# Substitutions in a minibinder against a bacterial VOC domain-containing protein

The target was a bacterial VOC domain-containing protein, possibly a single domain of it.

Target sequence: MGHPIPAGYHAITPHLVIKGAAEAIEFYKRAFGAEEVCRMPFPAEDGGVKIGHAELQIGDSRLFLADEFPSYGSVGPEGSSPVTIHLYVTDADATFDRAVEAGATVKMPLEDAFWGDRYGKLVDPFGHHWSIAEHLEDLTPE

Starting binder sequence: SFRDEYSGLNSELAERYLDRFEEMAEELQEMAESGEADPEEIQRKHDFLQLFLWDMWRNVIKPENQ

In silico complex, binder last:
């Protein structure tokens, strides 16, 4: 019996446009332990080759990404982004440290939050926003 | 060329996908360079080519489809 959601995917998959997608794949491998599922070439506007579609696995989730194609109206973030990708991990300190060491900028320091997570926010070198969290305890409202 | 990045695919189905993709990608580039095409039409064709790549990966290239 086939399933409407293919094995290896969930209902939501982020699809990022990134200036320098090949470099971003290496960053996500170092920072988030990403594993490359595929990388599909696309002719670049200048006669070279860029990434038209790539898929990474991070934890139990898939991430899609592609290079920018400004002549075709496909560009990544410039200075800000209206989206933050929330990433739950088993060790927030290790993940946050690896991401900063790999080149991410701290937007909010990693700390124990009032809702029971250890939580922080990063901007990756390509302008995409991430929150990193580890669930520590289920809090009961007072 | 971008086709060289797909070396190692030797099925007639893969060759048909690459031929069609290359043709459409060239058309898109010509549209964009002309300066006369509607920017939304250019974006829609680029979006279609992205879906074409996803279809090619899922139905032709993925290991379980070989």
């Amino acid at each position: 019996m086939g399933h409407p959601i293919p094995a290896g995917y969930h209902a939501i998959t982020p699809h990022l446009v990134i200036k320098g997608a090949a470099e971003a794949i290496e960053f996500y491998k170092r920072a988030f332990g990403a594993e490359e599922v595929c990388r599909m070439p696309f002719p670049a506007e200048d006669g070279g080759v860029k990434i038209g579609h790539a898929e990474l696995q991070i934890g139990d989730s898939r991430l899609f990404l592609a290079d920018e194609f400004p002549s075709y109206g496909s560009v990544g973030p410039e200075g800000s982004s209206p989206v933050t990708i929330h990433l739950y991990v088993t060790d927030a300190d290790a993940t946050f440290d690896r991401a900063v060491e790999a080149g991410a900028t701290v937007k909010m320091p990693l700390e124990d939050a009032f809702w029971g997570d250890r939580y922080g926010k990063l901007v990756d070198p390509f302008g995409h926003h991430w929150s990193i969290a580890e669930h520590l305890e289920d809090l009961t409202p007072e | 060329s971008f086709r060289d990045e797909y070396s190692g695919l030797n099925s007639e189905l893969a060759e048909r996908y690459l031929d069609r993709f290359e043709e459409m990608a060239e058309e898109l580039q010509e549209m964009a360079e002309s300066g006369e095409a509607d920017p939304e039409e250019i974006q829609r064709k680029h979006d279609f080519l992205q879906l074409f790549l996803w279809d090619m990966w899922r139905n032709v290239i993925k290991p379980e489809n070989q």

Every structure and outcome described here was computationally predicted rather than measured.

## 1. F2H

For F2H, the predicted consequence was a large loss of binding. In the starting design, Phe2 in the binder's first helix lay against Phe42 and Pro43 on a strand of the target. With histidine there, the binder could not be placed reliably, leaving no trustworthy new contacts to compare. Histidine is smaller and more polar than phenylalanine, so it probably made a poorer partner for those two nonpolar rings. The starting design remained the running best.

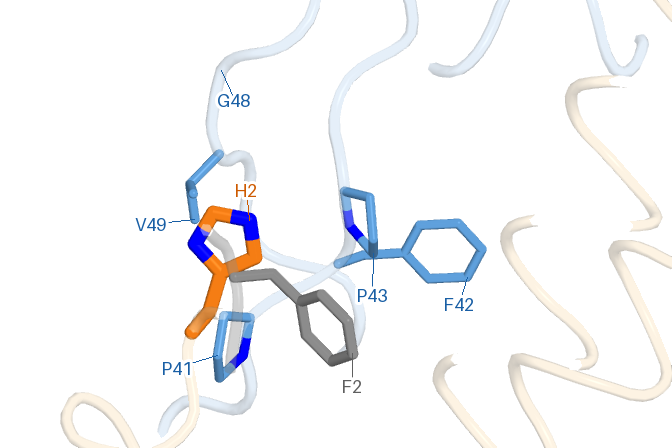
F2H is shown near target Pro41, Phe42, Pro43 and Val49, with the old side chain in gray, the new one in orange and target residues in blue. Each close-up shows one of several predicted models, with close polar atoms joined by dashes; the text goes by what most predictions agree on, which may be fewer bonds.

## 2. Y6F and Q43K

Together, Y6F and Q43K seemed to leave predicted affinity about where it was. Binder Tyr6, in the first helix, had rested on target Met40 and Pro41 and hydrogen-bonded to that proline's backbone. Phenylalanine, which lacks the hydroxyl, kept the packing without the bond. In the third helix, binder Lys43 only grazed target Tyr72 and Gly73, whereas glutamine had sat against the glycine. Binder Ala25 also lost contact with target Pro43. These losses were apparently either minor or offset, and the pair was not kept.

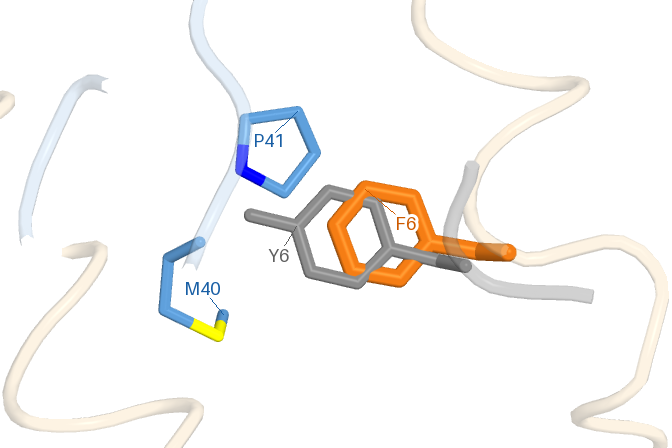
Y6F is shown beside target Met40 and Pro41.

## 3. F2M and A32M

The prediction placed the mutant carrying F2M and A32M far below the running best. Binder Phe2 had covered target Phe42 and Pro43, while binder Ala32, in the second helix, had touched the target loop residue Tyr72. No dependable bound arrangement emerged for the mutant. A flexible methionine may have replaced the flat ring poorly, or been too bulky for the alanine's space, but the two effects could not be separated.

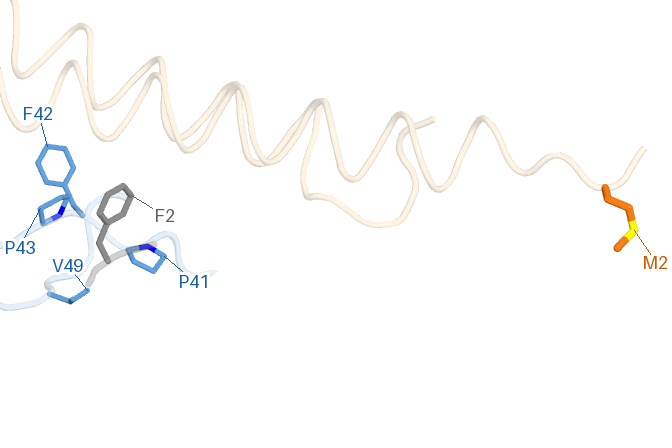
F2M is shown near target Pro41, Phe42, Pro43 and Val49, with the mutant laid onto the earlier design's pose.

## 4. Q43Y

The Q43Y mutant's affinity was estimated to be lower than that of the running best. Binder Tyr43 met target Gly73, just as glutamine had. Elsewhere, binder Trp54 gained packing against target Pro6 and Tyr9, along with a hydrogen bond to the latter. The contacts therefore did not explain the decline, although a rigid ring may have suited the edge of the target loop less well than a flexible chain.

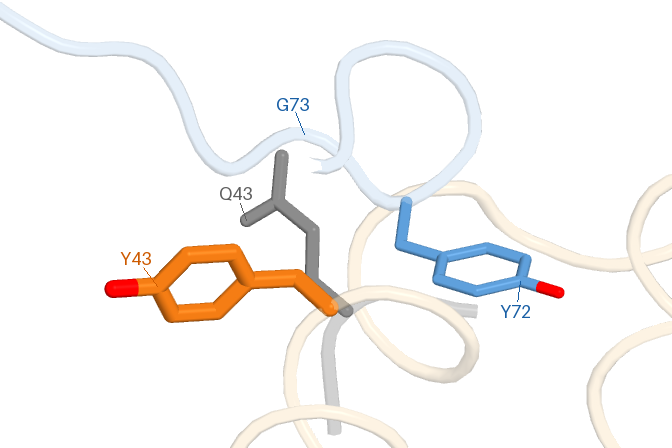
Q43Y is shown beside target Tyr72 and Gly73.

## 5. Y6F and L28Q

With Y6F and L28Q combined, modelled binding worsened sharply. Binder Tyr6 had engaged target Met40 and Pro41, and binder Leu28, in the second helix, had leaned on target Tyr72. The mutant's position on the target was too uncertain to interpret. Because Y6F had been tolerated in mutant 2, suspicion fell on L28Q, though it was not tested alone. A polar amide would plausibly be a poor replacement for leucine's hydrocarbon surface against an aromatic ring.

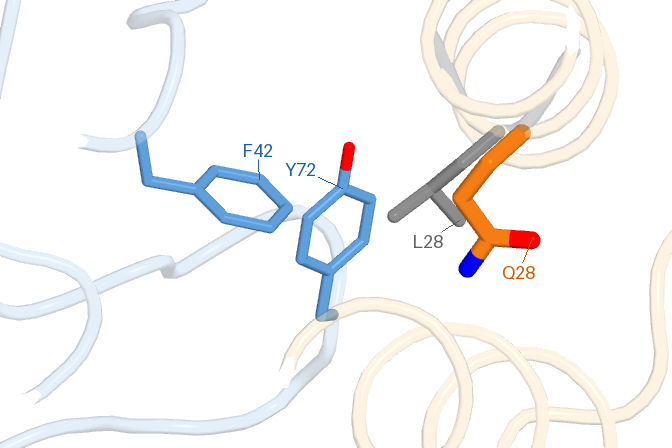
L28Q is shown near target Phe42 and Tyr72.

## 6. E5I and Y6M

E5I and Y6M, both in the first helix, appeared to leave predicted affinity much lower. Binder Ile5 retained glutamate's contacts with target Pro41 and Val49. Binder Met6, however, only brushed target Pro41, having lost both the backbone hydrogen bond and the contact with target Met40. Packing also shifted along the third helix, and binder Ala25 left target Pro43. Losing the ring at binder position 6 was one plausible cause, but removing the neighboring charge could also have mattered.

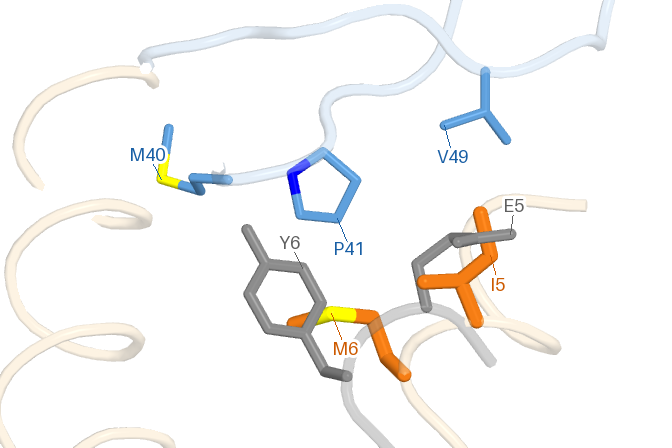
E5I and Y6M are shown with target Met40, Pro41 and Val49.

## 7. E5Y

Computation put E5Y far below the running best. The new tyrosine still reached target Pro41 and Val49, but its neighbor, binder Tyr6, lost its contact with target Met40 and its hydrogen bond to target Pro41. Binder Ala25 again parted from target Pro43, and added packing by binder Gln50 and Trp54 evidently did not compensate. Both replacements of glutamate so far had removed a charge and accompanied a disturbance at binder position 6, suggesting that the first helix was easily unsettled.

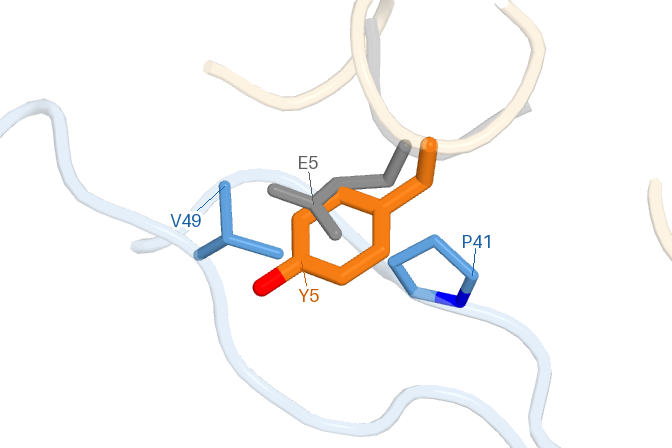
E5Y is shown beside target Pro41 and Val49.

## 8. Q43M

The estimated affinity of the Q43M mutant was close to that of the running best. Binder Met43 skimmed target Tyr72 and Gly73 instead of resting on the glycine, and binder Phe2 picked up target Val49. Methionine resembles glutamine in length and flexibility but has no amide, so shape seemed more important here than hydrogen-bonding ability. The starting design stayed in place as the running best.

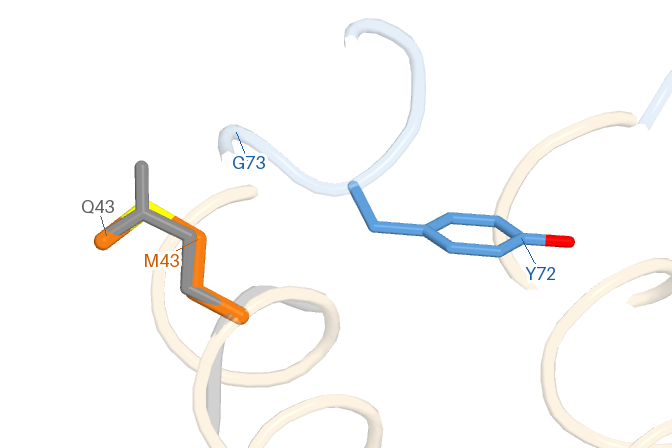
Q43M is shown next to target Tyr72 and Gly73.

## 9. A25M and Q43K

For A25M with Q43K, the prediction was improved binding. Binder Ala25, in the second helix, had touched only target Pro43, whereas the longer methionine reached target Phe42 as well. Binder Lys43 kept the contact with target Gly73. Elsewhere, binder Gln50 gained packing against target Phe42, and binder Trp54 against target Met40, which binder Tyr6 no longer touched. Hydrogen bonds from binder Gln29 and Gln50 to the backbones of target Glu45 and Gly52, respectively, disappeared.

Fuller coverage of the target's nonpolar rings may have outweighed those bonds, although neither substitution was tested alone to establish its share. Both were carried forward in the new running best.

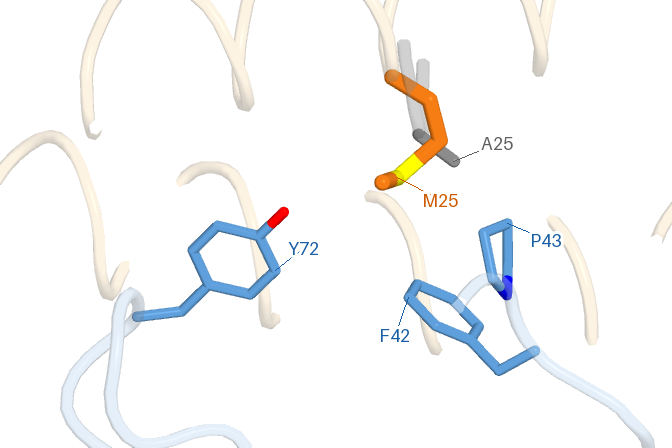
A25M is shown with target Phe42, Pro43 and Tyr72.

## 10. W54A

W54A appeared to leave predicted affinity higher than that of the running best. Binder Trp54, in the third helix, had contacted target Met40 and His53, and alanine kept only the histidine contact. Around it, binder Tyr6 regained target Met40, and binder Leu53 settled against target Gly52. Binder Gln50 exchanged its packing against target Phe42 and Gly52 for a restored hydrogen bond to the glycine's backbone.

The bulky indole had perhaps kept its neighbors from seating well, even while making contacts of its own. W54A joined A25M and Q43K in the running best.

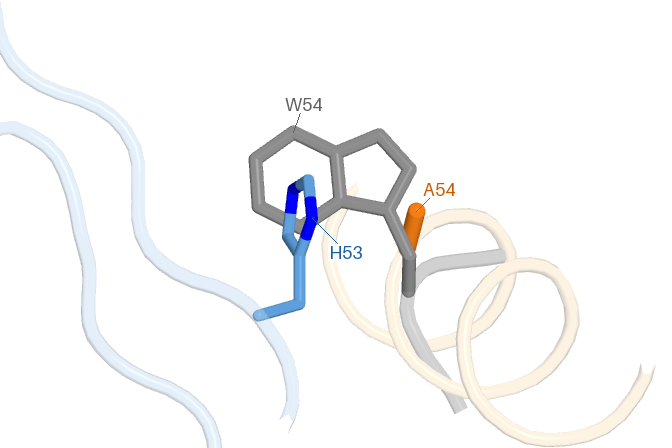
W54A is shown beside target His53, with the old binder laid onto the new pose.

## 11. Y6F

On its own, Y6F was computed to be roughly level with the running best. Binder Phe6 stayed against target Met40 and Pro41, and only the hydrogen bond to the proline's backbone was lost. This comparison isolated the hydroxyl and suggested that it added little, perhaps because bonding to the target merely replaced bonding to water. The running best kept its tyrosine.

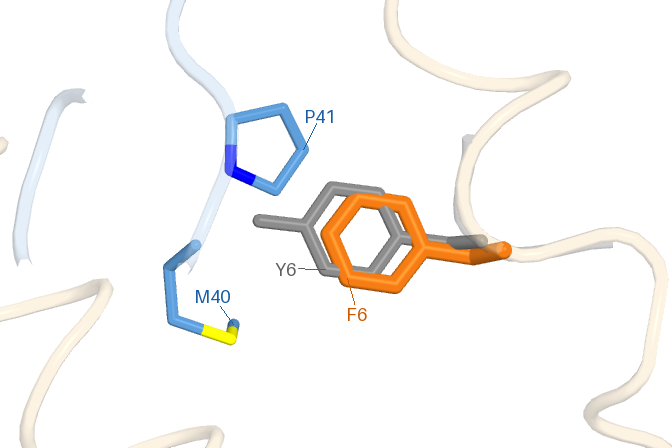
Y6F is shown next to target Met40 and Pro41.

## 12. K43D

The K43D mutant's affinity was estimated to be far lower than that of the running best. Binder Lys43 had lain against target Gly73, but aspartate lost that contact and scarcely reached target Tyr72. Binder Arg58 gained a contact with target Pro6. The short side chain, or its negative charge facing an acidic target, may have been responsible. Looser contact alone seemed insufficient as an explanation, since methionine had been tolerated here while hardly touching the loop.

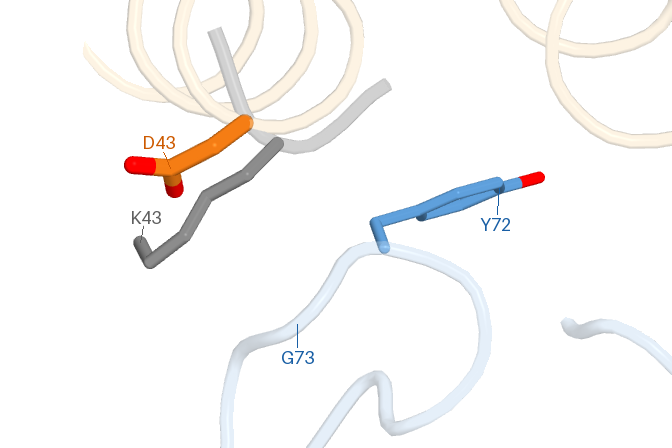
K43D is shown near target Tyr72 and Gly73.

## 13. L28I

The modelled consequence of L28I was much weaker binding. Binder Ile28 still met target Tyr72, while binder Leu53 and Arg58 gained contacts with target His53 and Pro6, respectively. Nothing in those contacts accounted for so large a drop. Isoleucine branches closer to the backbone than leucine and is less favorable in a helix, so this position may have required leucine's particular shape as well as its hydrophobicity.

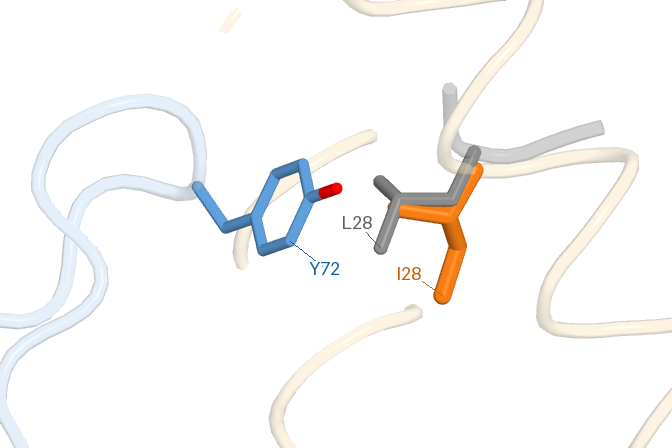
L28I is shown beside target Tyr72.

## 14. M25L and K43A

M25L and K43A together seemed to leave computed affinity far lower. In the running best, binder Met25 spanned target Phe42, Pro43 and Tyr72, but leucine missed the tyrosine. Binder Ala43 lost target Gly73 and made only glancing contact with target Tyr72. Binder Phe21 also lost target Pro43, and binder Leu53 lost target Phe42. Shortening both side chains may have loosened the fit across the target's strand and loop, though their separate costs remained unknown.

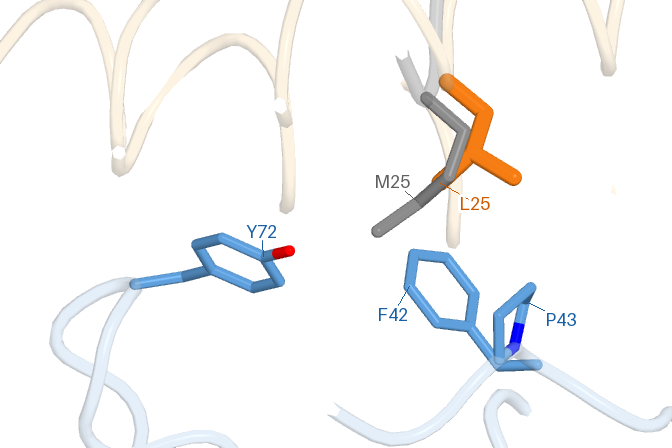
M25L is shown with target Phe42, Pro43 and Tyr72.

## 15. H46F and F48D

The prediction placed H46F with F48D, both in the third helix, below the running best. Binder Phe46 preserved histidine's contacts with target Phe42, Phe69 and Tyr72 and added target Ser74. Binder position 48 had no consistent contact with the target before or after, and binder Phe2 lost target Pro41. Histidine's smaller, polar ring may have suited the site better, or aspartate, a poor helix former, may have destabilized the binder itself.

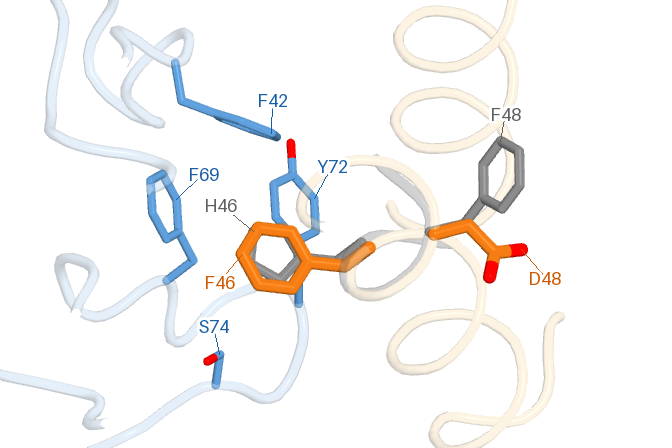
H46F and F48D are shown with target Phe42, Phe69, Tyr72 and Ser74.

## 16. I42V and H46F

With I42V and H46F, affinity was estimated to be lower than that of the running best. Binder Val42, in the third helix, maintained isoleucine's contact with target Tyr72 despite being smaller. Binder Phe46 again added target Ser74 to its aromatic partners, so the contacts offered no clear cause. The recurrence of H46F in two declining mutants hinted that histidine was preferred, but each had carried a second substitution.

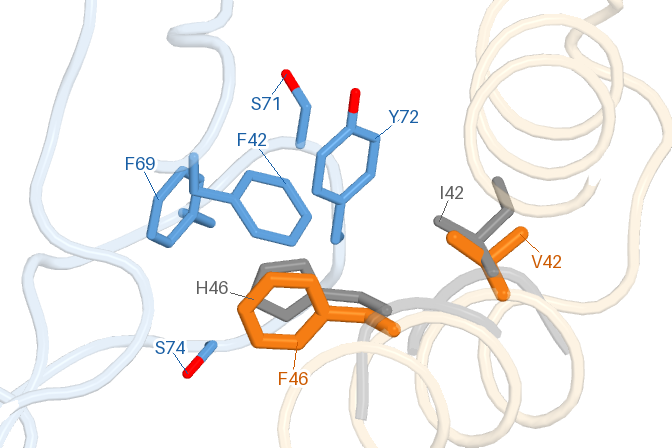
H46F and I42V are shown with target Phe42, Phe69, Ser71, Tyr72 and Ser74.

## 17. E5K and I61Y

For E5K paired with I61Y, binding was predicted to worsen. Binder Lys5 kept the contacts with target Pro41 and Val49 while reversing the charge. Near the end of the third helix, binder Ile61 had pressed against target Met40, which tyrosine hardly reached. The charge reversal, the poorer fit of the larger ring, or both could have contributed, and neither substitution was kept.

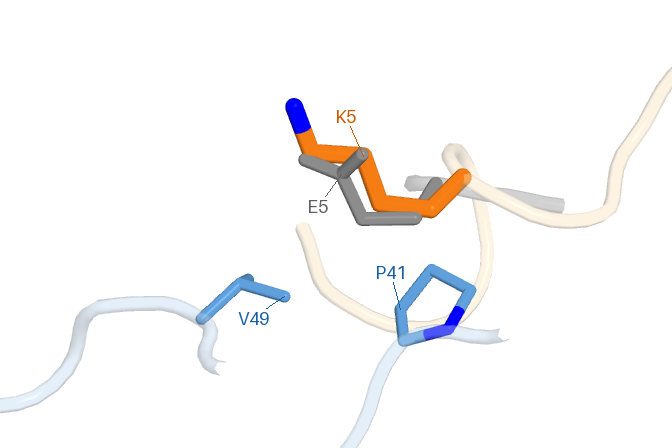
E5K is shown beside target Pro41 and Val49.

## The final design and what the target favors

The best design overall was mutant 10, which carried A25M, Q43K and W54A. It was predicted to bind far better than the starting design, and its interface was modelled with confidence.

Final binder sequence: SFRDEYSGLNSELAERYLDRFEEMMEELQEMAESGEADPEEIKRKHDFLQLFLADMWRNVIKPENQ

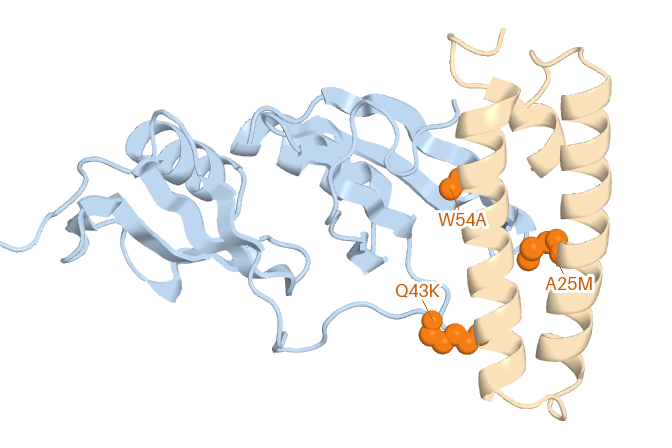
The whole final complex is shown with the target in pale blue, the binder in pale orange and the side chains that differ from the start as orange spheres.

The predictions favored largely nonpolar coverage of the target strand from Met40 to Pro43. Binder Phe2, Phe21, Met25, Leu49 and Leu53 surrounded target Phe42, while binder Tyr6, Leu53, Met56, Trp57 and Ile61 gathered around target Met40. Several of these were never varied, so their importance was inferred from contacts alone. Binder position 2 favored phenylalanine, and position 6 accepted an aromatic ring with or without its hydroxyl. At binder position 54, facing target His53, a small alanine was preferred to tryptophan.

At the target loop containing Tyr72 and Gly73, the predictions favored leucine at binder position 28 and a long, flexible side chain at position 43. The best design paired Lys43 with Met25, which bridged strand and loop. It also retained Ala32, Ile42 and His46, although these had been changed only in double mutants.

The binder substitutions most clearly disfavored were histidine at position 2, tyrosine at 5, isoleucine at 28, and aspartate or tyrosine at 43. Every mutant that replaced binder Glu5 also fared worse. Extra contacts often accompanied poorer predicted binding, so the predictions appeared to favor side chains that fitted their site while leaving their neighbors well seated.